# Antibody edits against the helices of EspC

An arginine on one helix of the target stood out in the starting model, where the antibody met it with an aromatic ring, a backbone hydrogen bond and an aspartate. The target was the excreted virulence factor EspC from Pseudonocardiaceae, possibly just one domain of it. All structures and changes in binding were computed, not measured.

Target sequence: MSLEQLHQLLATVRGGLDDARAHASRARGLLEESRRAIVEVQAQAQPWLPPQLAQAFDQLDVNTGKLAGADDLLNRYEARL

Starting Fv: VH: EVQLVESGGGLVKPGGSLRLSCAASGFTFSLDSMHWVRQAPGKGLEWVSSIRGYIGRAYYADSVKGRFTISRDNSGNSLFLQMNSLRVEDTAVYYCARYSSLEWLLGDGGNPDNWGQGTLVTVSS VL: QSVLTQTPSASGTPGQRVTISCSGSRSKIGFYPIYWFQQFPGAAPQLLIYRNNNRPSGVPARFSGSKSDTSASLAISGLRSEDEAHYYCAAGGWSGSSFVFGGGTKVTVL

Predicted starting complex, target first:
Amino acid sequence: MSLEQLHQLLATVRGGLDDARAHASRARGLLEESRRAIVEVQAQAQPWLPPQLAQAFDQLDVNTGKLAGADDLLNRYEARL
Amino acid sequence: EVQLVESGGGLVKPGGSLRLSCAASGFTFSLDSMHWVRQAPGKGLEWVSSIRGYIGRAYYADSVKGRFTISRDNSGNSLFLQMNSLRVEDTAVYYCARYSSLEWLLGDGGNPDNWGQGTLVTVSS
Amino acid sequence: QSVLTQTPSASGTPGQRVTISCSGSRSKIGFYPIYWFQQFPGAAPQLLIYRNNNRPSGVPARFSGSKSDTSASLAISGLRSEDEAHYYCAAGGWSGSSFVFGGGTKVTVL
Repeated sequence: MSLEQLHQLLATVRGGLDDARAHASRARGLLEESRRAIVEVQAQAQPWLPPQLAQAFDQLDVNTGKLAGADDLLNRYEARL
Repeated sequence: EVQLVESGGGLVKPGGSLRLSCAASGFTFSLDSMHWVRQAPGKGLEWVSSIRGYIGRAYYADSVKGRFTISRDNSGNSLFLQMNSLRVEDTAVYYCARYSSLEWLLGDGGNPDNWGQGTLVTVSS
Repeated sequence: QSVLTQTPSASGTPGQRVTISCSGSRSKIGFYPIYWFQQFPGAAPQLLIYRNNNRPSGVPARFSGSKSDTSASLAISGLRSEDEAHYYCAAGGWSGSSFVFGGGTKVTVL
């Protein structure tokens, strides 16, 4: 594998991380819309939210951290080339 | 009216412990994320710890992991920070802060965040 | 590396536009929403901009935020003497996840 081929592969991998970040962002938006809908149908001053919703937001945040970590590791590797 | 009142600060020797409290009122405490942010004298803001609304995951700055524990009592509208193995560099004003989970429903003049007045923790021999 | 970097100070005369920058790695800025906080002497901070470019109710339109993968900016147009304060960028999930502040920028109105 040439150095040029390696750079192209790394660019492809980075594109995949960008895609994953975009998917996570869309998922967060949908969770936020779901939270809004749940609150609005209750029509009360102190709405209740299911604990599973908080757990879903937590898992999405963990996944975002993993993607950011992978991005950082790839940048460090590429800087050594 | 949203109010956050910190208490429990004081003078403590290195290696000691303190427990900070934050009494909350004027909002649905259980829904909102809560935070501890500190500021050393003459220095910038430093995030310490957060806990998501309802029963959520706790998060910690690397500088306090293993020494500090954030907790919340949703029925008592209270946030806590247990600080163990205190060091001189933990000296700061500690702020309790709230971020609304329902920010899109705020009307004119509403703020998605609220902060307490801060409580001073001094770690000194 | 793992911290958000802000220029320590900025200044302008009344009516000018001042821009405050916040730089960091893609893993700290590009993957996370950016927040800006204003702090007056002797007071607690207040949220100024949330999730990159949104203003809370009551924050004047002369404050605006923007973001790229490695930087964020706060612009203050029509600078006023009451804007003299410290300004902090921050990255993360202020809604309840990991978070980090920049070092802060003192804005002086000349």

That arginine was R21. Antibody residues are labelled heavy-chain or light-chain and numbered sequentially along each chain; unlabelled residues are the target's.

## 1. Light-chain P33D/W94Y

With light-chain P33D/W94Y, the modelled interface improved. Neither original residue had held a steady contact. Light-chain D33, in CDR-L1, formed a salt bridge with R28, while light-chain Y94, in CDR-L3, lay against A24, R28 and L60 and made a backbone hydrogen bond to D61. An opposite charge and a ring plausibly both suited R28, though their contributions were not separated. This mutant became the current lead.

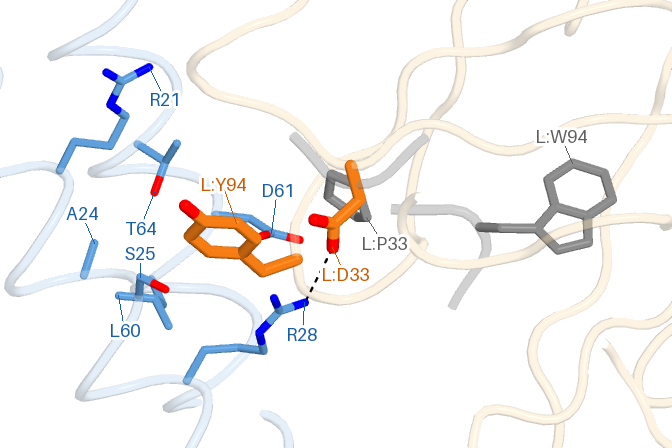
Light-chain P33D/W94Y near R28 and D61, with old side chains gray, new ones orange and target residues blue. In every panel, a dashed line is a polar contact in that particular model; the text follows the consensus of the predictions, so the two can differ.

## 2. Heavy-chain D108S

Heavy-chain D108S was predicted to be harmless but no help, and was not kept. Neither side chain at this CDR-H3 position touched the target consistently, which may be why losing the charge mattered little.

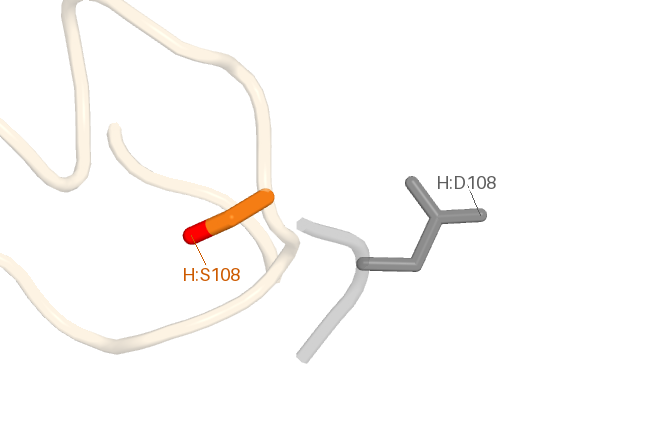
Heavy-chain D108S, with no target residue close enough to draw.

## 3. Light-chain F31L

Predicted affinity decreased sharply with light-chain F31L. The CDR-L1 phenylalanine had rested against R21, T64, L67, A68 and D71; leucine reached only R21, and light-chain G30 lost its backbone hydrogen bond to that arginine. A broad, flat ring seemed necessary to span this patch.

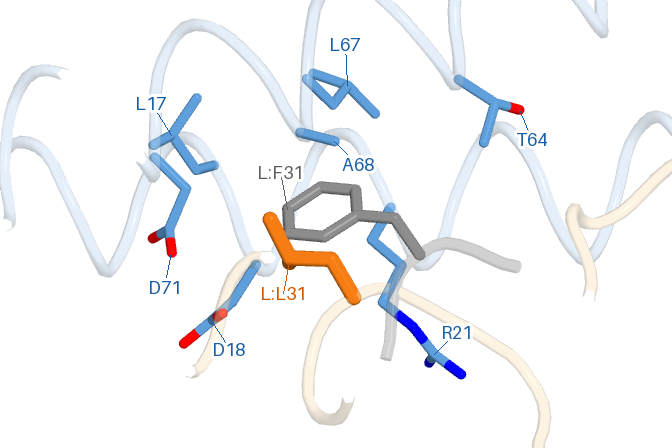
Light-chain F31L beside R21, T64, L67, A68 and D71.

## 4. Heavy-chain I55T/L102F

Heavy-chain I55T/L102F left the modelled interface about as good as before. In CDR-H2, threonine leaned on D58 where isoleucine had touched Q55. In CDR-H3, phenylalanine only grazed R35, which leucine had packed against, so extra bulk bought no extra contact. Neither edit was retained.

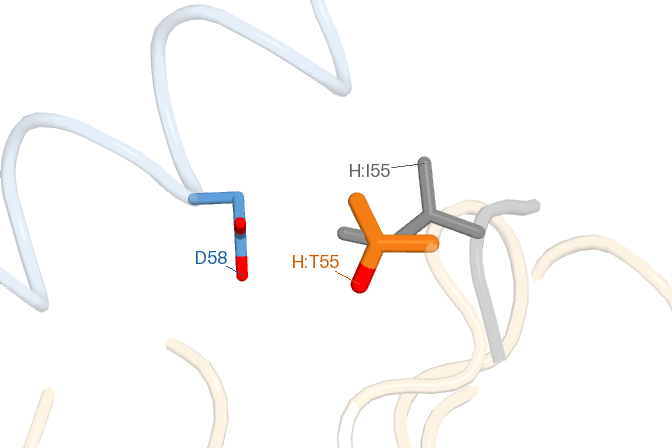
Heavy-chain I55T next to D58.

## 5. Light-chain S97N

The calculation was indifferent to light-chain S97N, and serine stayed. Asparagine gave up this CDR-L3 position's hydrogen bond to D61 without finding another partner, suggesting that the bond was dispensable.

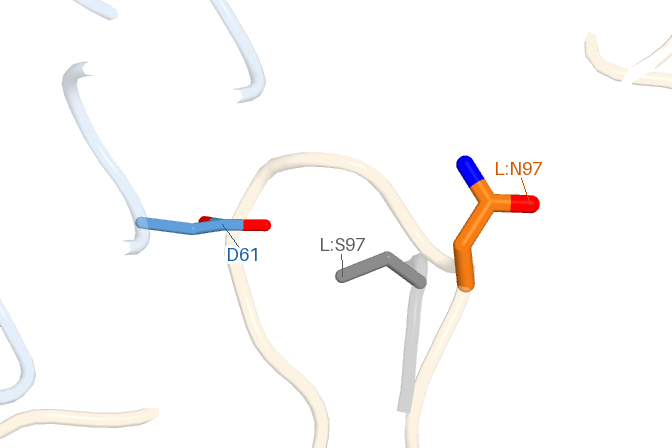
Light-chain S97N next to D61.

## 6. Heavy-chain I55T/light-chain G93D

Heavy-chain I55T/light-chain G93D was disfavored by the calculation. The threonine lost the Q55 contact and merely brushed A54. In CDR-L3, glycine had scarcely touched D61, whereas aspartate pressed a like charge against it. Repulsion was the likelier culprit, since the threonine had been tolerated in mutant 4.

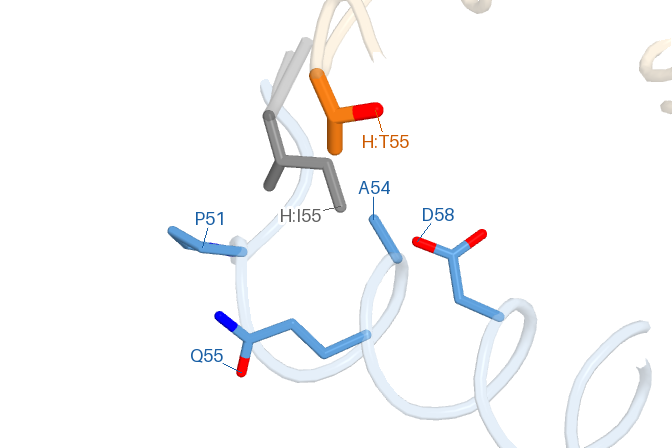
Heavy-chain I55T near A54, Q55 and D58.

## 7. Light-chain R26Y

Light-chain R26Y was predicted to be very harmful. This CDR-L1 arginine had formed salt bridges with D18 and D71, despite lying near the positive R14 and R21. The mutant could not be placed on the target with confidence, so tyrosine's contacts were unknown, but a neutral ring could not have replaced that charge pairing.

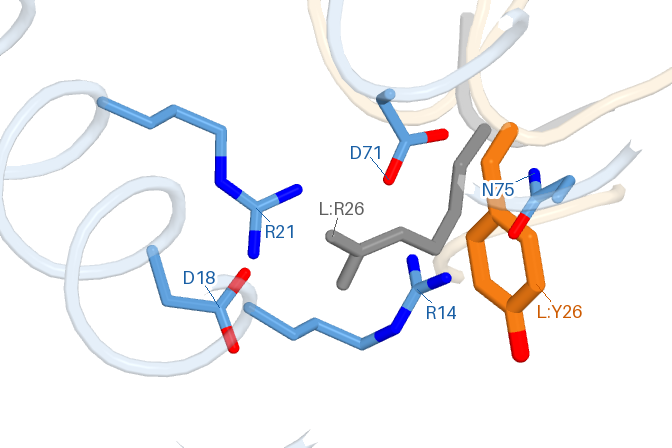
Light-chain R26Y among R14, D18, R21 and D71.

## 8. Light-chain S27R/S95Y

The modelled interface deteriorated markedly with light-chain S27R/S95Y. In CDR-L1, arginine kept serine's contacts with A68 and D72 and gained a salt bridge to D72, but approached the like-charged R76. In CDR-L3, tyrosine stayed against F57 and traded serine's hydrogen bonds to D61 for one to E32 and contact with R35. Either the repulsion or the lost bonds could have contributed.

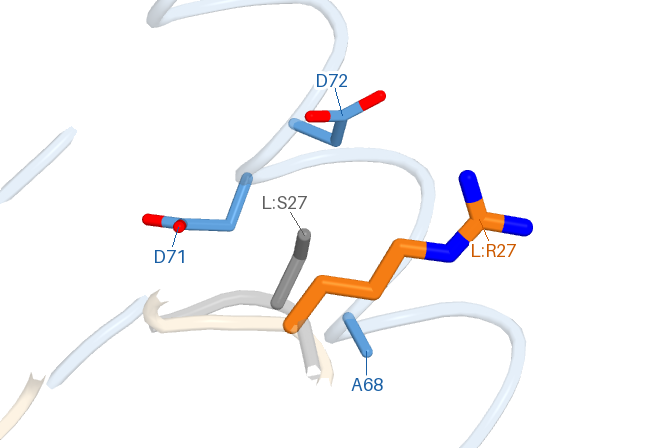
Light-chain S27R near A68, D71 and D72.

## 9. Light-chain F31N

Light-chain F31N caused a large decrease in predicted affinity, and no reliable binding geometry emerged. Small, polar asparagine presumably could not cover the surface from R21 across to L67 and A68, consistent with the leucine result.

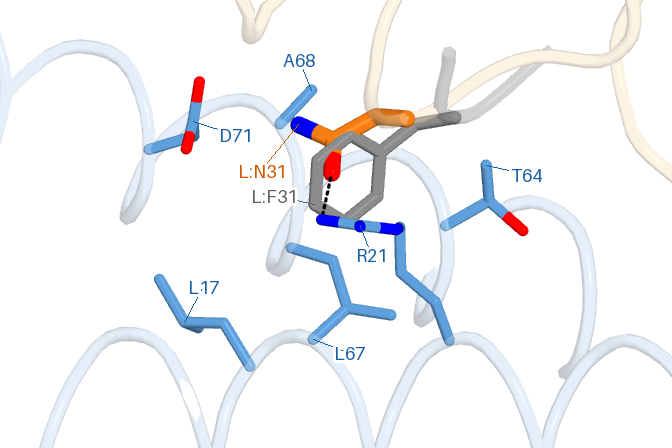
Light-chain F31N near R21, L67, A68 and D71.

## 10. Heavy-chain D108Y/light-chain Y94W

Heavy-chain D108Y/light-chain Y94W was predicted to be harmful. The new heavy-chain tyrosine reached V39 from a previously idle position. The restored tryptophan lay against R28, F57 and D61, but lacked tyrosine's contacts with A24 and L60 and its backbone hydrogen bond to D61. That hinted at a better fit for the smaller ring, without isolating it.

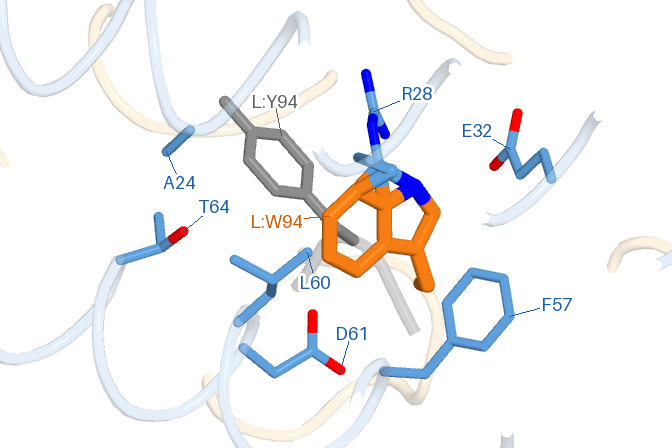
Light-chain Y94W near A24, R28, F57, L60 and D61.

## 11. Light-chain S27T

The calculation strongly disfavored light-chain S27T. Threonine still touched A68 and D72 and added D71, while light-chain Y32 lost contact with A68 and light-chain S97 its hydrogen bond to D61. The extra methyl may have nudged the loop, but the contacts did not really explain so large an effect.

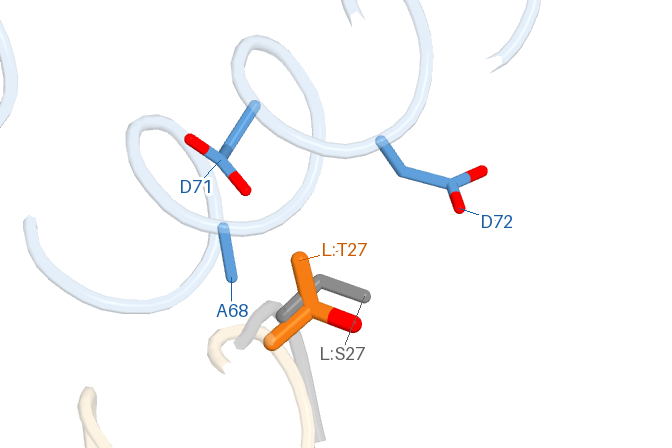
Light-chain S27T beside A68, D71 and D72.

## 12. Heavy-chain Y54V/light-chain F31N

Predicted affinity decreased steeply for heavy-chain Y54V/light-chain F31N. The CDR-H2 tyrosine had touched L49 and the phenylalanine had covered the R21 patch, but the mutant's placement was too uncertain to assign new contacts. The asparagine alone had done similar damage, so little could be concluded about the valine.

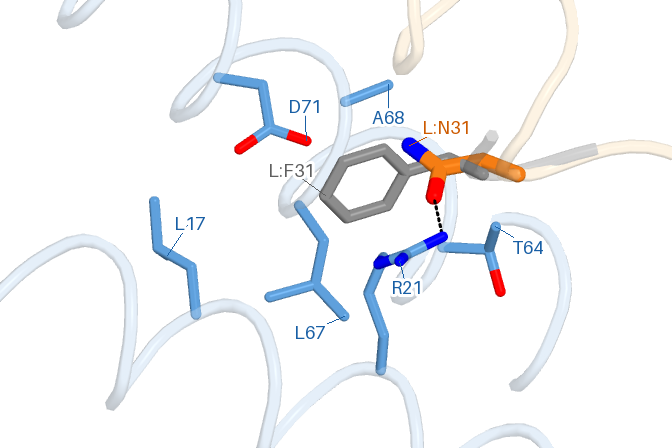
Light-chain F31N near R21, T64, L67 and A68.

## 13. Heavy-chain D113A/light-chain S95F

Heavy-chain D113A/light-chain S95F was favored by the calculation and became the current lead. The CDR-H3 position had no steady contact before or after. Phenylalanine gave up serine's side-chain hydrogen bond to D61, kept the backbone one, and extended its packing from F57 to R28, L31, E32 and D61. A ring looked well suited to the nonpolar L31 and F57, but the paired edits left the credit unassigned.

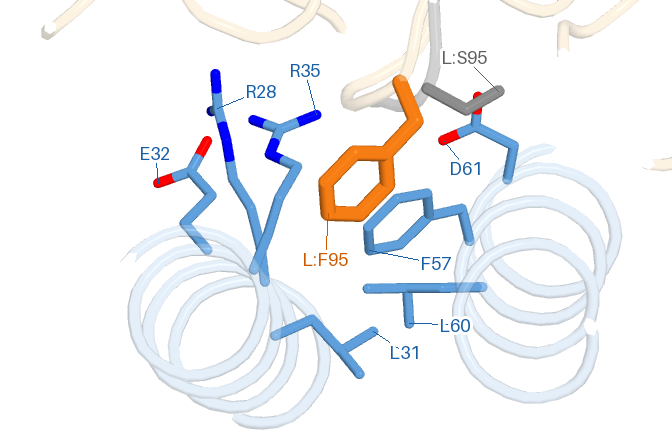
Light-chain S95F among R28, L31, E32, F57 and D61.

## 14. Heavy-chain Y54V

Heavy-chain Y54V was predicted to be helpful and joined the current lead. Tyrosine had lain against L49 and P51; valine sat on A54 instead. Heavy-chain I55 gained contact with D58, and heavy-chain R57 formed a salt bridge with it. The smaller side chain perhaps let CDR-H2 settle against this helix.

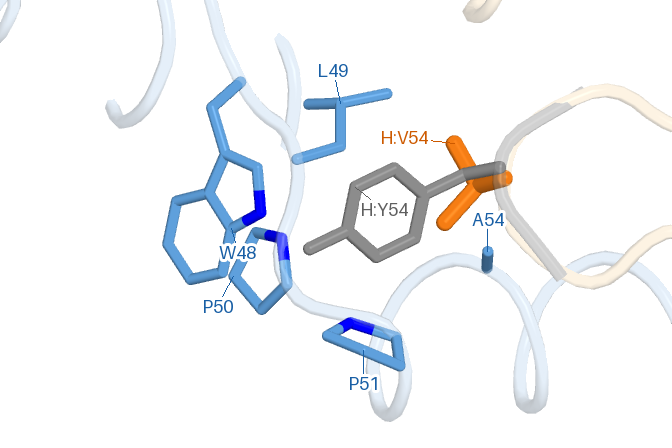
Heavy-chain Y54V near L49, P51 and A54.

## 15. Light-chain G93D/F95S

With light-chain G93D/F95S, the modelled interface deteriorated. Serine regained its side-chain hydrogen bond to D61 but lost the ring's broad packing. Aspartate again crowded D61, which glycine had hardly touched, and heavy-chain R52 lost its salt bridge to that residue. As in mutant 6, charge repulsion was a plausible cause.

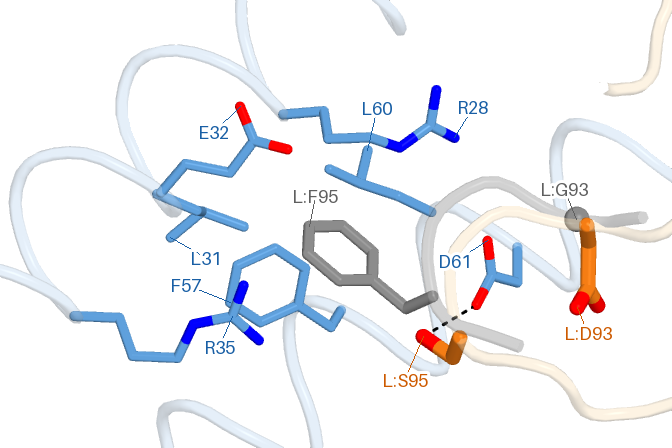
Light-chain G93D/F95S near L31, F57 and D61.

## 16. Light-chain F95S

Light-chain F95S alone left predicted affinity essentially unchanged, and phenylalanine stayed. Serine lost contact with R28, L31 and E32, but its side chain hydrogen-bonded to D61 and the F57 backbone, apparently a fair exchange. This implicated the aspartate in mutant 15, and cast doubt on whether the ring alone explained mutant 13.

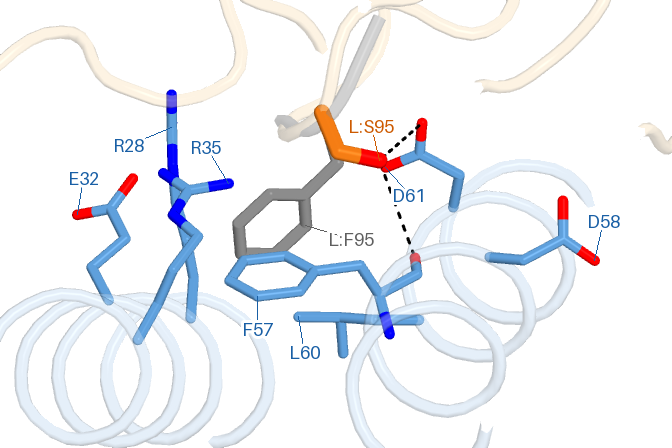
Light-chain F95S near R28, E32, F57 and D61.

## What this target wants from a binder

The best design was mutant 14, carrying heavy-chain Y54V/D113A and light-chain P33D/W94Y/S95F. Its predicted binding was far better than the starting design's, with a confidently modelled interface.

Final Fv: VH: EVQLVESGGGLVKPGGSLRLSCAASGFTFSLDSMHWVRQAPGKGLEWVSSIRGVIGRAYYADSVKGRFTISRDNSGNSLFLQMNSLRVEDTAVYYCARYSSLEWLLGDGGNPANWGQGTLVTVSS VL: QSVLTQTPSASGTPGQRVTISCSGSRSKIGFYDIYWFQQFPGAAPQLLIYRNNNRPSGVPARFSGSKSDTSASLAISGLRSEDEAHYYCAAGGYFGSSFVFGGGTKVTVL

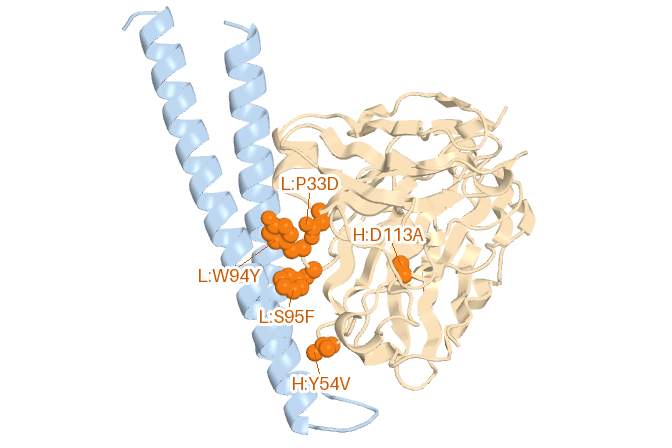
The final complex, with the target pale blue, the binder pale orange and side chains changed from the start as orange spheres.

The predictions favored preserving CDR-L1 above all: an aromatic ring at light-chain F31 across R21, L67 and A68, a positive charge at light-chain R26 for D18 and D71, and small light-chain S27 beside A68 and D72. Around R28, they favored acidic light-chain D33 together with aromatic light-chain Y94. Light-chain position 95 accepted either a packing phenylalanine or a hydrogen-bonding serine.

Compact, nonpolar heavy-chain V54 was preferred against A54. Heavy-chain R52 and R57 paired with the acidic D58/D61 patch and heavy-chain W104 covered R35, R36 and V39, although these positions were never varied.

The predictions argued against replacing the light-chain F31 ring with leucine or asparagine, swapping light-chain R26 for a neutral ring, enlarging light-chain S27 even to threonine, or putting an acid beside D61 at light-chain position 93.